# Side-chain replacements in a minibinder for a MerR family protein

The target is a MerR HTH family regulatory protein from Paenibacillaceae.

Target sequence: MERMYTLATIAHKLSASNRGRFVSEDTVMSWVRSGTLKAERVPNNKRGYGRYPYLVEEAHLVKVLQEKGYDITLIVPNAE

Starting binder sequence: MSEEERRKIREIVERYVKERREEFRREFKKKPRDLIRFLVQSYREAEGLEVDRPDPSFEEEARYVKELLKELL

Folding the sequences together gives this model.
């Protein structure tokens, strides 16, 4: 099963690893609005957490973050 | 809130403070709610909980994180 990420979770993971710069959920949403990050809207009865009802597939998220220059190890669960 | 939960929250906060102390000092002074929320989210992620869904315990967790930041920063 493909792991799915809310925009809030994406923002949190980027903020955890991006020393000196927090990434807001609004910033991640701007990527969705621009078409850079493809996200699927969740119906209200399956609504995820956060300000925006969107889910992003892991493989696509990894690709987009690599293109933006982020360290992708940030998305892989950290055993530490 | 249990002592076990307090201990786990402290572990997470101390780990982040050790790595990002000066950043956290600036953020705590400027917009403490963002930093507090980030640390609660980090604790929840480590515990396998939903990171972003507010629930009755969120405020309790946030209050304790705020106390820890006042102590550590």
């Amino acid at each position: 099963m493909e792991r799915m990420y809310t925009l809030a979770t994406i923002a949190h993971k980027l903020s955890a690893s991006n020393r000196g710069r927090f990434v807001s959920e609004d910033t991640v949403m701007s990527w969705v609005r621009s078409g850079t990050l493809k996200a699927e809207r969740v119906p209200n009865n399956k609504r995820g957490y956060g300000r925006y009802p969107y889910l992003v597939e892991e493989a696509h998220l990894v690709k987009v973050l690599q293109e933006k220059g982020y360290d992708i190890t940030l998305i892989v669960p950290n055993a530490e | 809130m249990s002592e076990e939960e307090r201990r786990k929250i402290r572990e997470i906060v101390e780990r982040y403070v050790k790595e990002r102390r000066e950043e956290f000092r600036r953020e705590f002074k400027k917009k403490p709610r963002d930093l507090i929320r980030f640390l609660v989210q980090s604790y929840r992620e480590a515990e396998g909980l939903e990171v972003d869904r507010p629930d009755p315990s969120f405020e309790e967790e946030a209050r304790y994180v705020k106390e820890l930041l006042k102590e550590l920063l």

All structures and binding effects described here are computed, and none was measured experimentally.

## Binder helix 2 and the loop that follows

Trial 1 combines Q41N in helix 2 with D52M in the loop, shortening an amide and exchanging an acid for a nonpolar chain. The starting design, which serves as the reference, cannot be placed reliably on the target, so its residues have no assignable contacts. The pair is predicted to be harmless, with no clear gain. The variant's position is equally uncertain, and the reference stands.

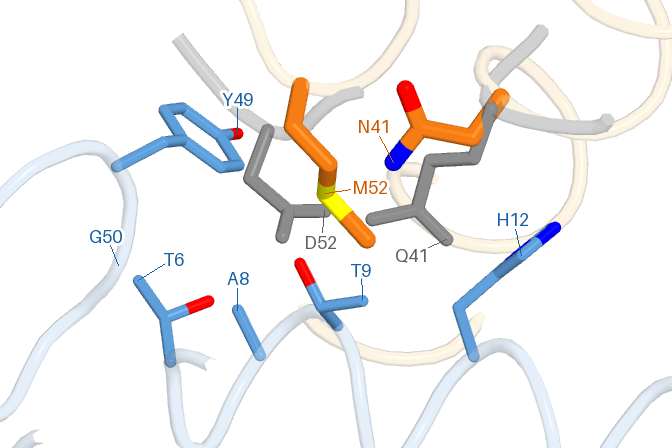
D52M and Q41N near target Thr6, His12 and Tyr49, with old side chains in gray, new ones in orange and target residues in blue. In every panel, a dashed line is a polar contact in that particular model; the text follows the consensus of the predictions, so the two can differ.

Trial 2 tests D34E, lengthening an acidic helix 2 side chain that has no established partner. Affinity is expected to stay about the same. The charge is preserved, the binding geometry remains unresolved, and the replacement is not kept.

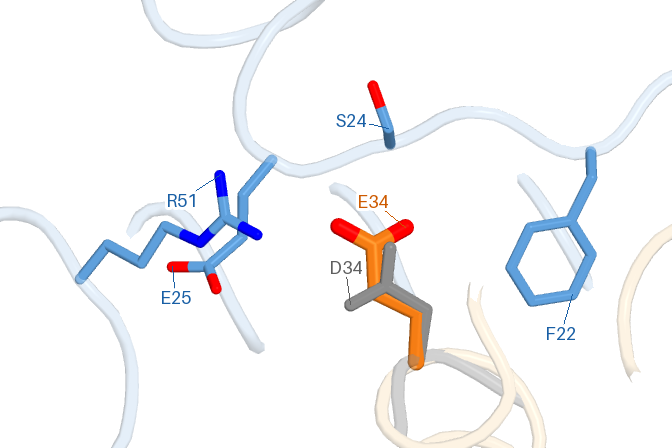
D34E with target Phe22, Ser24, Glu25 and Arg51, the old binder superimposed on the new pose.

In trial 3, R53N removes a positive charge from the loop, where the arginine's contacts are unknown. The change is computed to be neutral and is set aside. The asparagine only grazes target Gly48 and Tyr49, probably too lightly to matter.

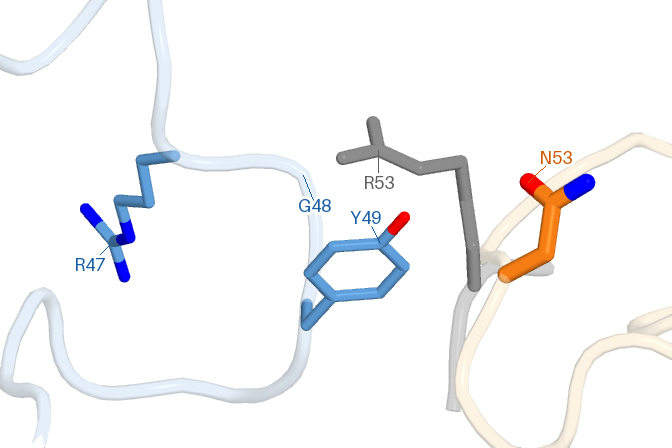
R53N with target Arg47, Gly48 and Tyr49.

Trial 4 reverses a helix 2 charge with E45R, again without known contacts for the old residue. This variant is expected to be a weaker binder and is discarded. Neither design has a dependable pose, so contacts cannot explain the loss.

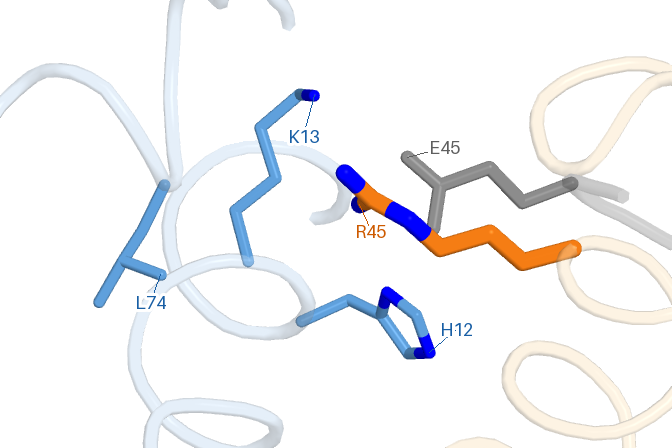
E45R with target His12, Lys13 and Leu74.

## Binder helix 1 and the loop

Trial 5 introduces R15K in helix 1, exchanging an arginine of undetermined role for another basic residue. The replacement is predicted to be harmless but brings no benefit, leaving the reference unchanged. The lysine makes no lasting contact with the target, which may be why it matters little.

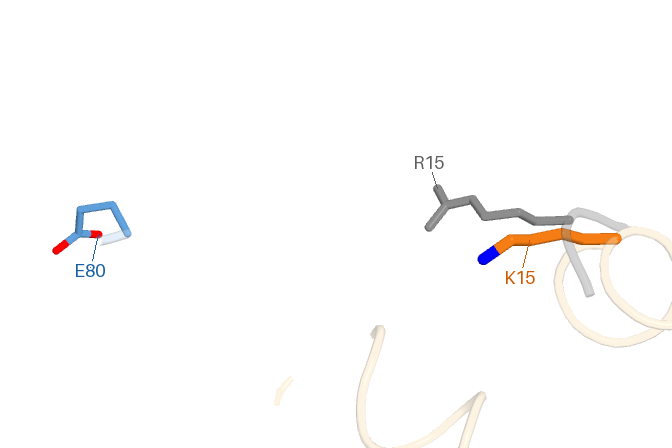
R15K with target Glu80.

In trial 6, R20D puts a short acid in place of another helix 1 arginine with no defined partner. It is expected to reduce affinity and is dropped. The variant's placement is too uncertain to show whether charge, reach or aspartate's poorer fit to helices is responsible.

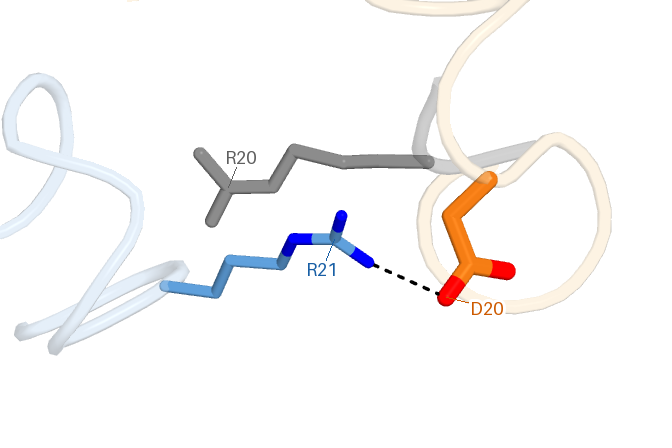
R20D with target Arg21, the old binder superimposed on the new pose.

Trial 7 adds two aromatic rings, E27F in helix 1 and V51Y in the loop, where the old contacts are unresolved. Together they are computed to be neutral, and neither is retained. Binder Phe27 rests against target Phe22, and binder Tyr51 hydrogen bonds to target Lys13. Plausible contacts alone thus need not improve a prediction.

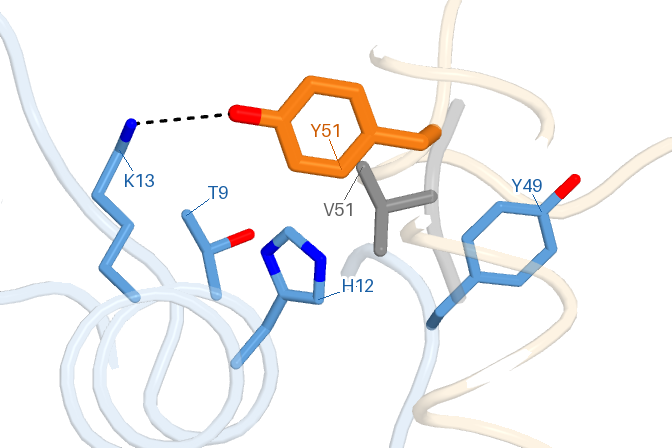
V51Y with target Thr9, His12, Lys13 and Tyr49.

Trial 8 applies E27Y alone to the same unplaced glutamate. Little change in affinity is expected, so the starting design remains the reference. The model does not settle on a binding geometry, and nothing suggests that a ring is useful here.

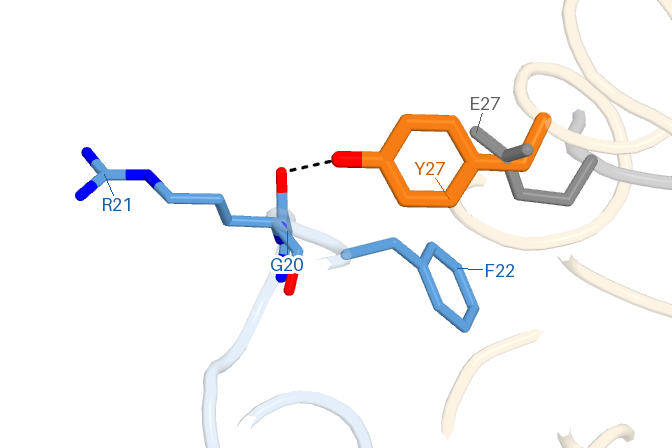
E27Y with target Gly20, Arg21 and Phe22.

## Binder helices 2 and 3 and their connection

In trial 9, F38W enlarges a helix 2 ring whose partners are undefined in the reference. The replacement is predicted to be harmful and is rejected. The indole may be too bulky, although there is no trustworthy pose to confirm this.

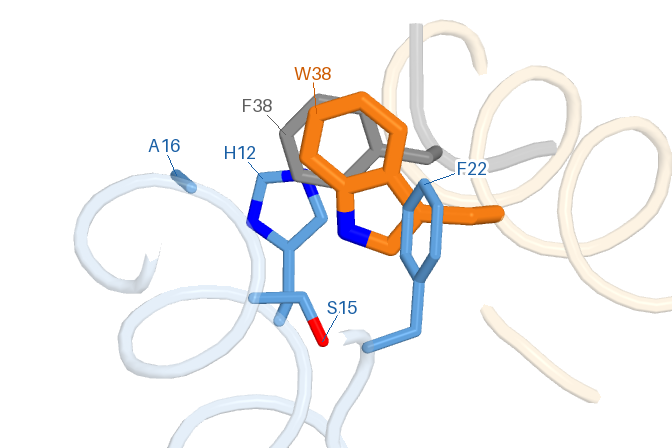
F38W with target His12, Ser15, Ala16 and Phe22.

Trial 10 makes Q41F, exchanging the helix 2 glutamine, still without assigned contacts, for a nonpolar ring. The variant is expected to be a stronger binder and becomes the reference. The complex now has a defined arrangement, with binder Phe41 lying against Ala8 and His12 on a target helix. A broad ring can probably cover the small alanine and meet the histidine ring better than a flexible amide can.

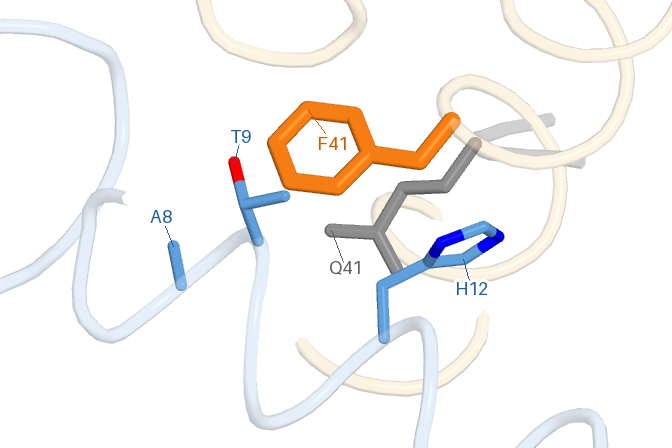
Q41F with target Ala8, Thr9 and His12.

Trial 11 tests P54V at a loop proline that sits against target Gly48. The result is computed to be unfavorable, and proline stays. The valine contacts target Tyr49 instead. Binder Asp52 also leaves target Gly48, binder Arg37 loses its hydrogen bond to the backbone of target Tyr49, and binder Glu23 separates from target Arg21. These scattered losses suggest that proline's rigidity helps shape the loop and seat the binder.

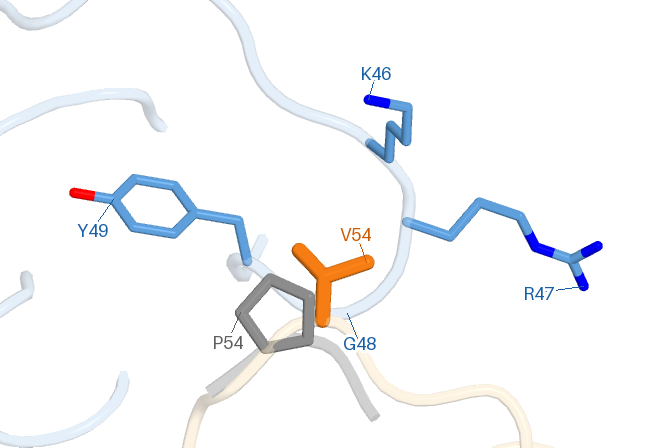
P54V with target Lys46, Arg47, Gly48 and Tyr49.

In trial 12, F58Y adds a hydroxyl to the helix 3 ring that touches target Tyr49. This is expected to enhance affinity, and the new reference carries both Q41F and F58Y. The tyrosine meets the same target residue with no new hydrogen bond identified, so the contacts do not explain the gain. A more polar ring may simply suit a partly exposed site.

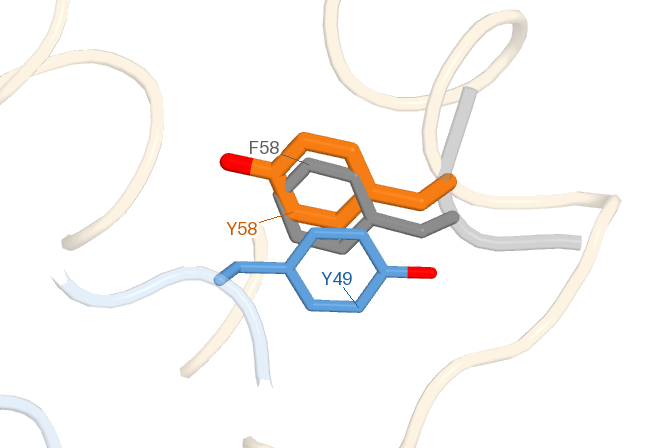
F58Y with target Tyr49.

## The contact face of binder helix 2 and its neighbors

Trial 13 pairs E27F with F41Q. In the reference, binder Glu27 leans on target Phe22, while binder Phe41 touches target Ala8, His12 and Tyr49. The combination is expected to reduce affinity sharply and is not adopted. The binder can no longer be positioned with confidence. Loss of the ring at 41 is the likelier cause, given trial 10, but the two effects are not separated here.

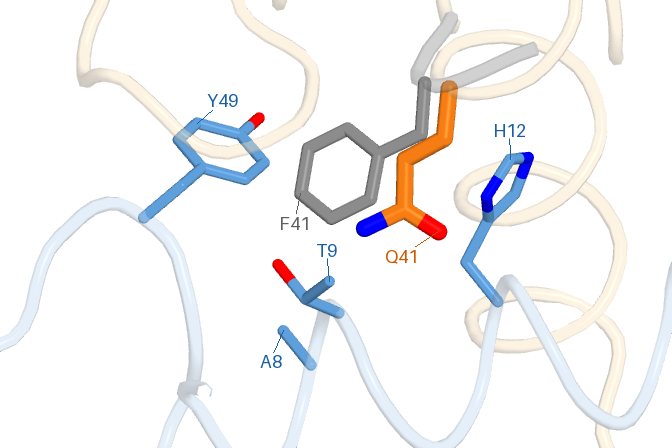
F41Q with target Ala8, Thr9, His12 and Tyr49.

Trial 14 examines F38N, where the binder's phenylalanine spans target His12, Ser15, Ala16 and Phe22. A weaker binder is expected, so Phe38 is kept. The asparagine reaches only target His12, through packing and a backbone hydrogen bond. Binder Arg37 gains contact with target Ala8, and binder Glu45 hydrogen bonds to target His12. However, binder Asp34 leaves target Phe22, and the hydrogen bonds from binder Arg37 to target Tyr49 and from binder Ser42 to target His12 that involve backbone atoms disappear. Since tryptophan was also predicted to be harmful in the starting design, this site appears to suit a nonpolar ring of phenylalanine's size.

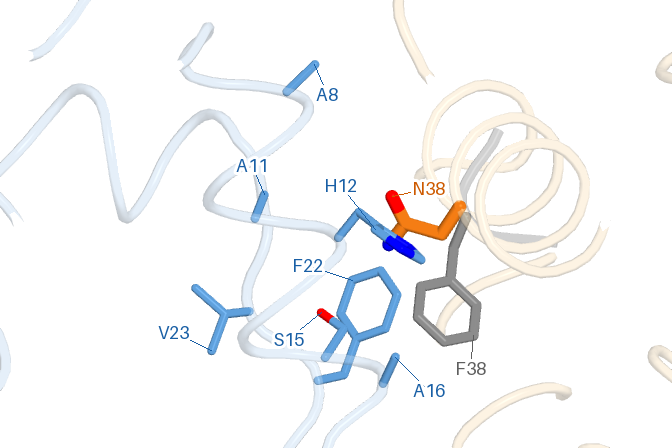
F38N with target His12, Ser15, Ala16 and Phe22.

Trial 15 replaces two acids through E45Y and D52M. Binder Glu45 lies against target His12 and forms a salt bridge with target Lys13. Binder Asp52 touches target Thr6 and Gly48, hydrogen bonding to Thr6 and to the Tyr49 backbone. The pair is computed to be strongly unfavorable and is discarded. No reliable pose survives, plausibly because tyrosine cannot form the salt bridge and methionine cannot reproduce the hydrogen bonds. Neither can be blamed individually: D52M was part of a neutral pair in trial 1, though that reference had no defined interface to lose. The salt bridge also offers a possible reason for the E45R result, as arginine would repel the target's lysine.

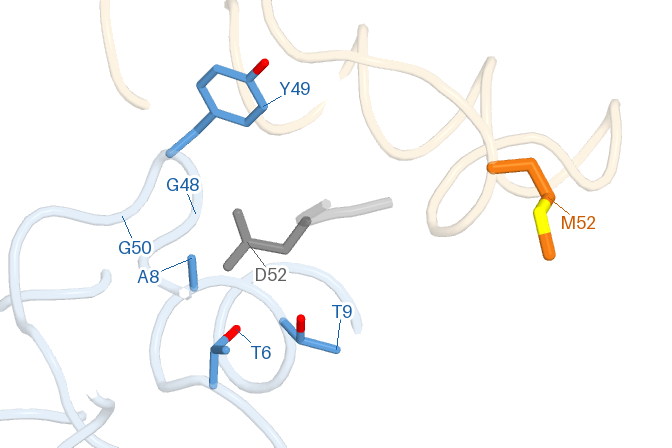
D52M with target Thr6, Gly48 and Tyr49, the variant superimposed on the earlier design's pose.

In trial 16, D34A trims an aspartate that contacts target Phe22 and forms a salt bridge with target Arg51. The replacement is predicted to be harmful and is not carried forward. The alanine has no persistent target partner. Although binder Phe24 now meets target Phe22, binder Glu23 loses target Arg21, and binder Arg37 loses its bond to the target's Tyr49 backbone. A methyl group seems to lack the reach and polarity needed to secure this end of the helix.

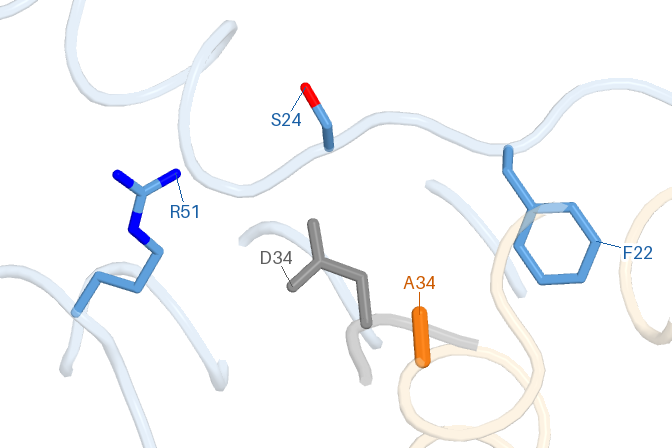
D34A with target Phe22, Ser24 and Arg51.

Trial 17 shortens a loop valine with V51A; the old side chain rests on target Thr9. The change is computed to be neutral, and the reference keeps valine. Alanine does not maintain the contact, suggesting that it contributes little.

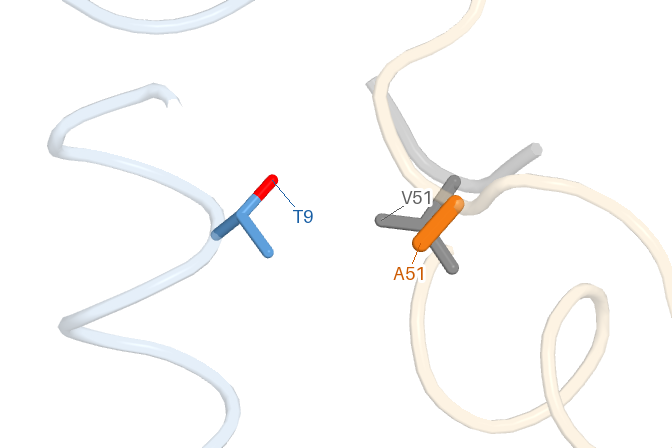
V51A with target Thr9.

Trial 18 combines F41A and V51L, removing the ring that covers target Ala8, His12 and Tyr49 while enlarging the residue beside target Thr9. The variant is expected to be a much weaker binder and is rejected. Its placement on the target becomes uncertain. Binder position 51 has tolerated other changes, so the missing ring is the more probable explanation, although leucine is not tested alone.

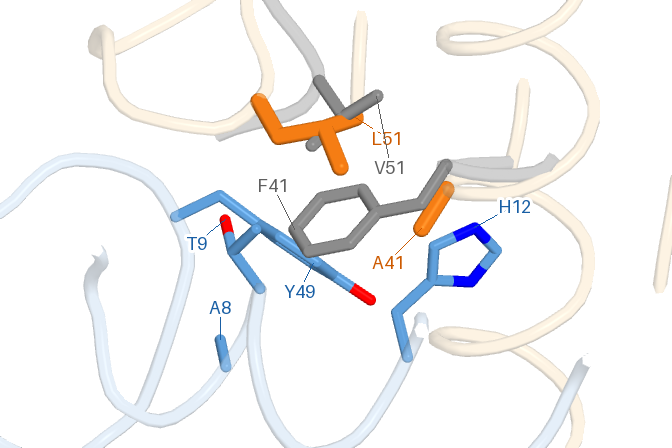
F41A and V51L with target Ala8, Thr9, His12 and Tyr49.

Trial 19 joins D34E and L39F in helix 2. Binder Asp34 engages target Phe22 and Arg51, whereas binder Leu39 has no regular contact with the target. The pair is expected to enhance affinity greatly and becomes the reference. Binder Glu34 keeps the contact with target Phe22 and gives up the salt bridge, instead touching target Ser24 and hydrogen bonding to the backbone of target Glu25. Binder Arg37 also gains contact with target Ala8. The longer acid may reach a better polar site, while binder Phe39, still apart from the target, may improve the binder's internal packing. Credit cannot be divided, because D34E alone was neutral in the starting design and L39F is never tested separately.

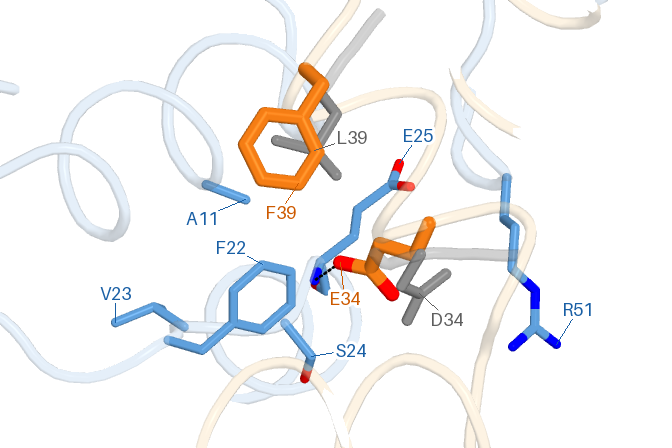
D34E and L39F with target Phe22, Ser24, Glu25 and Arg51.

## The complete interface

The best design carries D34E, L39F, Q41F and F58Y. It is expected to be a much stronger binder than the starting design, and its interface is modelled with confidence.

Final binder sequence: MSEEERRKIREIVERYVKERREEFRREFKKKPRELIRFFVFSYREAEGLEVDRPDPSYEEEARYVKELLKELL

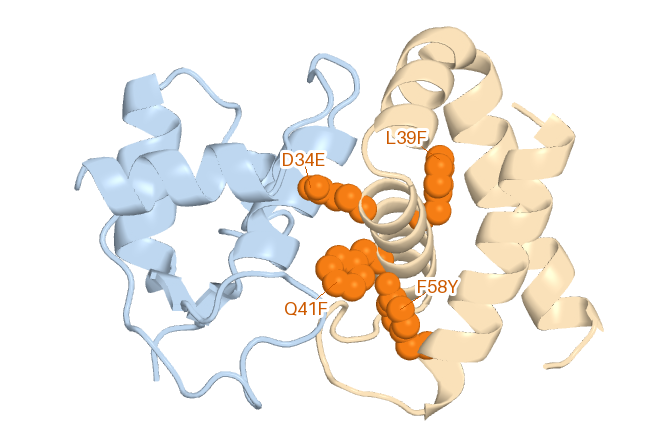
The whole final complex, with the target in pale blue, the binder in pale orange and side chains that differ from the start as orange spheres.

The predictions favor an aromatic center on binder helix 2. Phe41 covers target Ala8, His12 and Tyr49, and Phe38 bridges target His12, Ser15 and Ala16 to the loop residue Phe22. From helix 3, binder Tyr58 also meets target Tyr49 and is preferred over phenylalanine.

Around this center, the predictions favor polar side chains with matching partners: binder Glu45 for target Lys13, Asp52 for target Thr6 and the Tyr49 backbone, and Glu34 for the target's Glu25 backbone, in combination with binder Phe39. Binder Arg20 hydrogen bonds to the backbone of target Ser15. Binder Arg37 and Lys31 form salt bridges with target Glu25 and Asp26, respectively, although neither is varied and Lys31 also lies near the like charge of target Arg51.

Binder positions 15, 51 and 53 appear tolerant of the changes tried, and rings at 27 show no benefit. The predictions argue against removing the ring at 41, using tryptophan or asparagine at 38, trimming 34 to alanine, reversing the charge at 20 or 45, removing the acids at 45 and 52 together, or exchanging Pro54 for valine.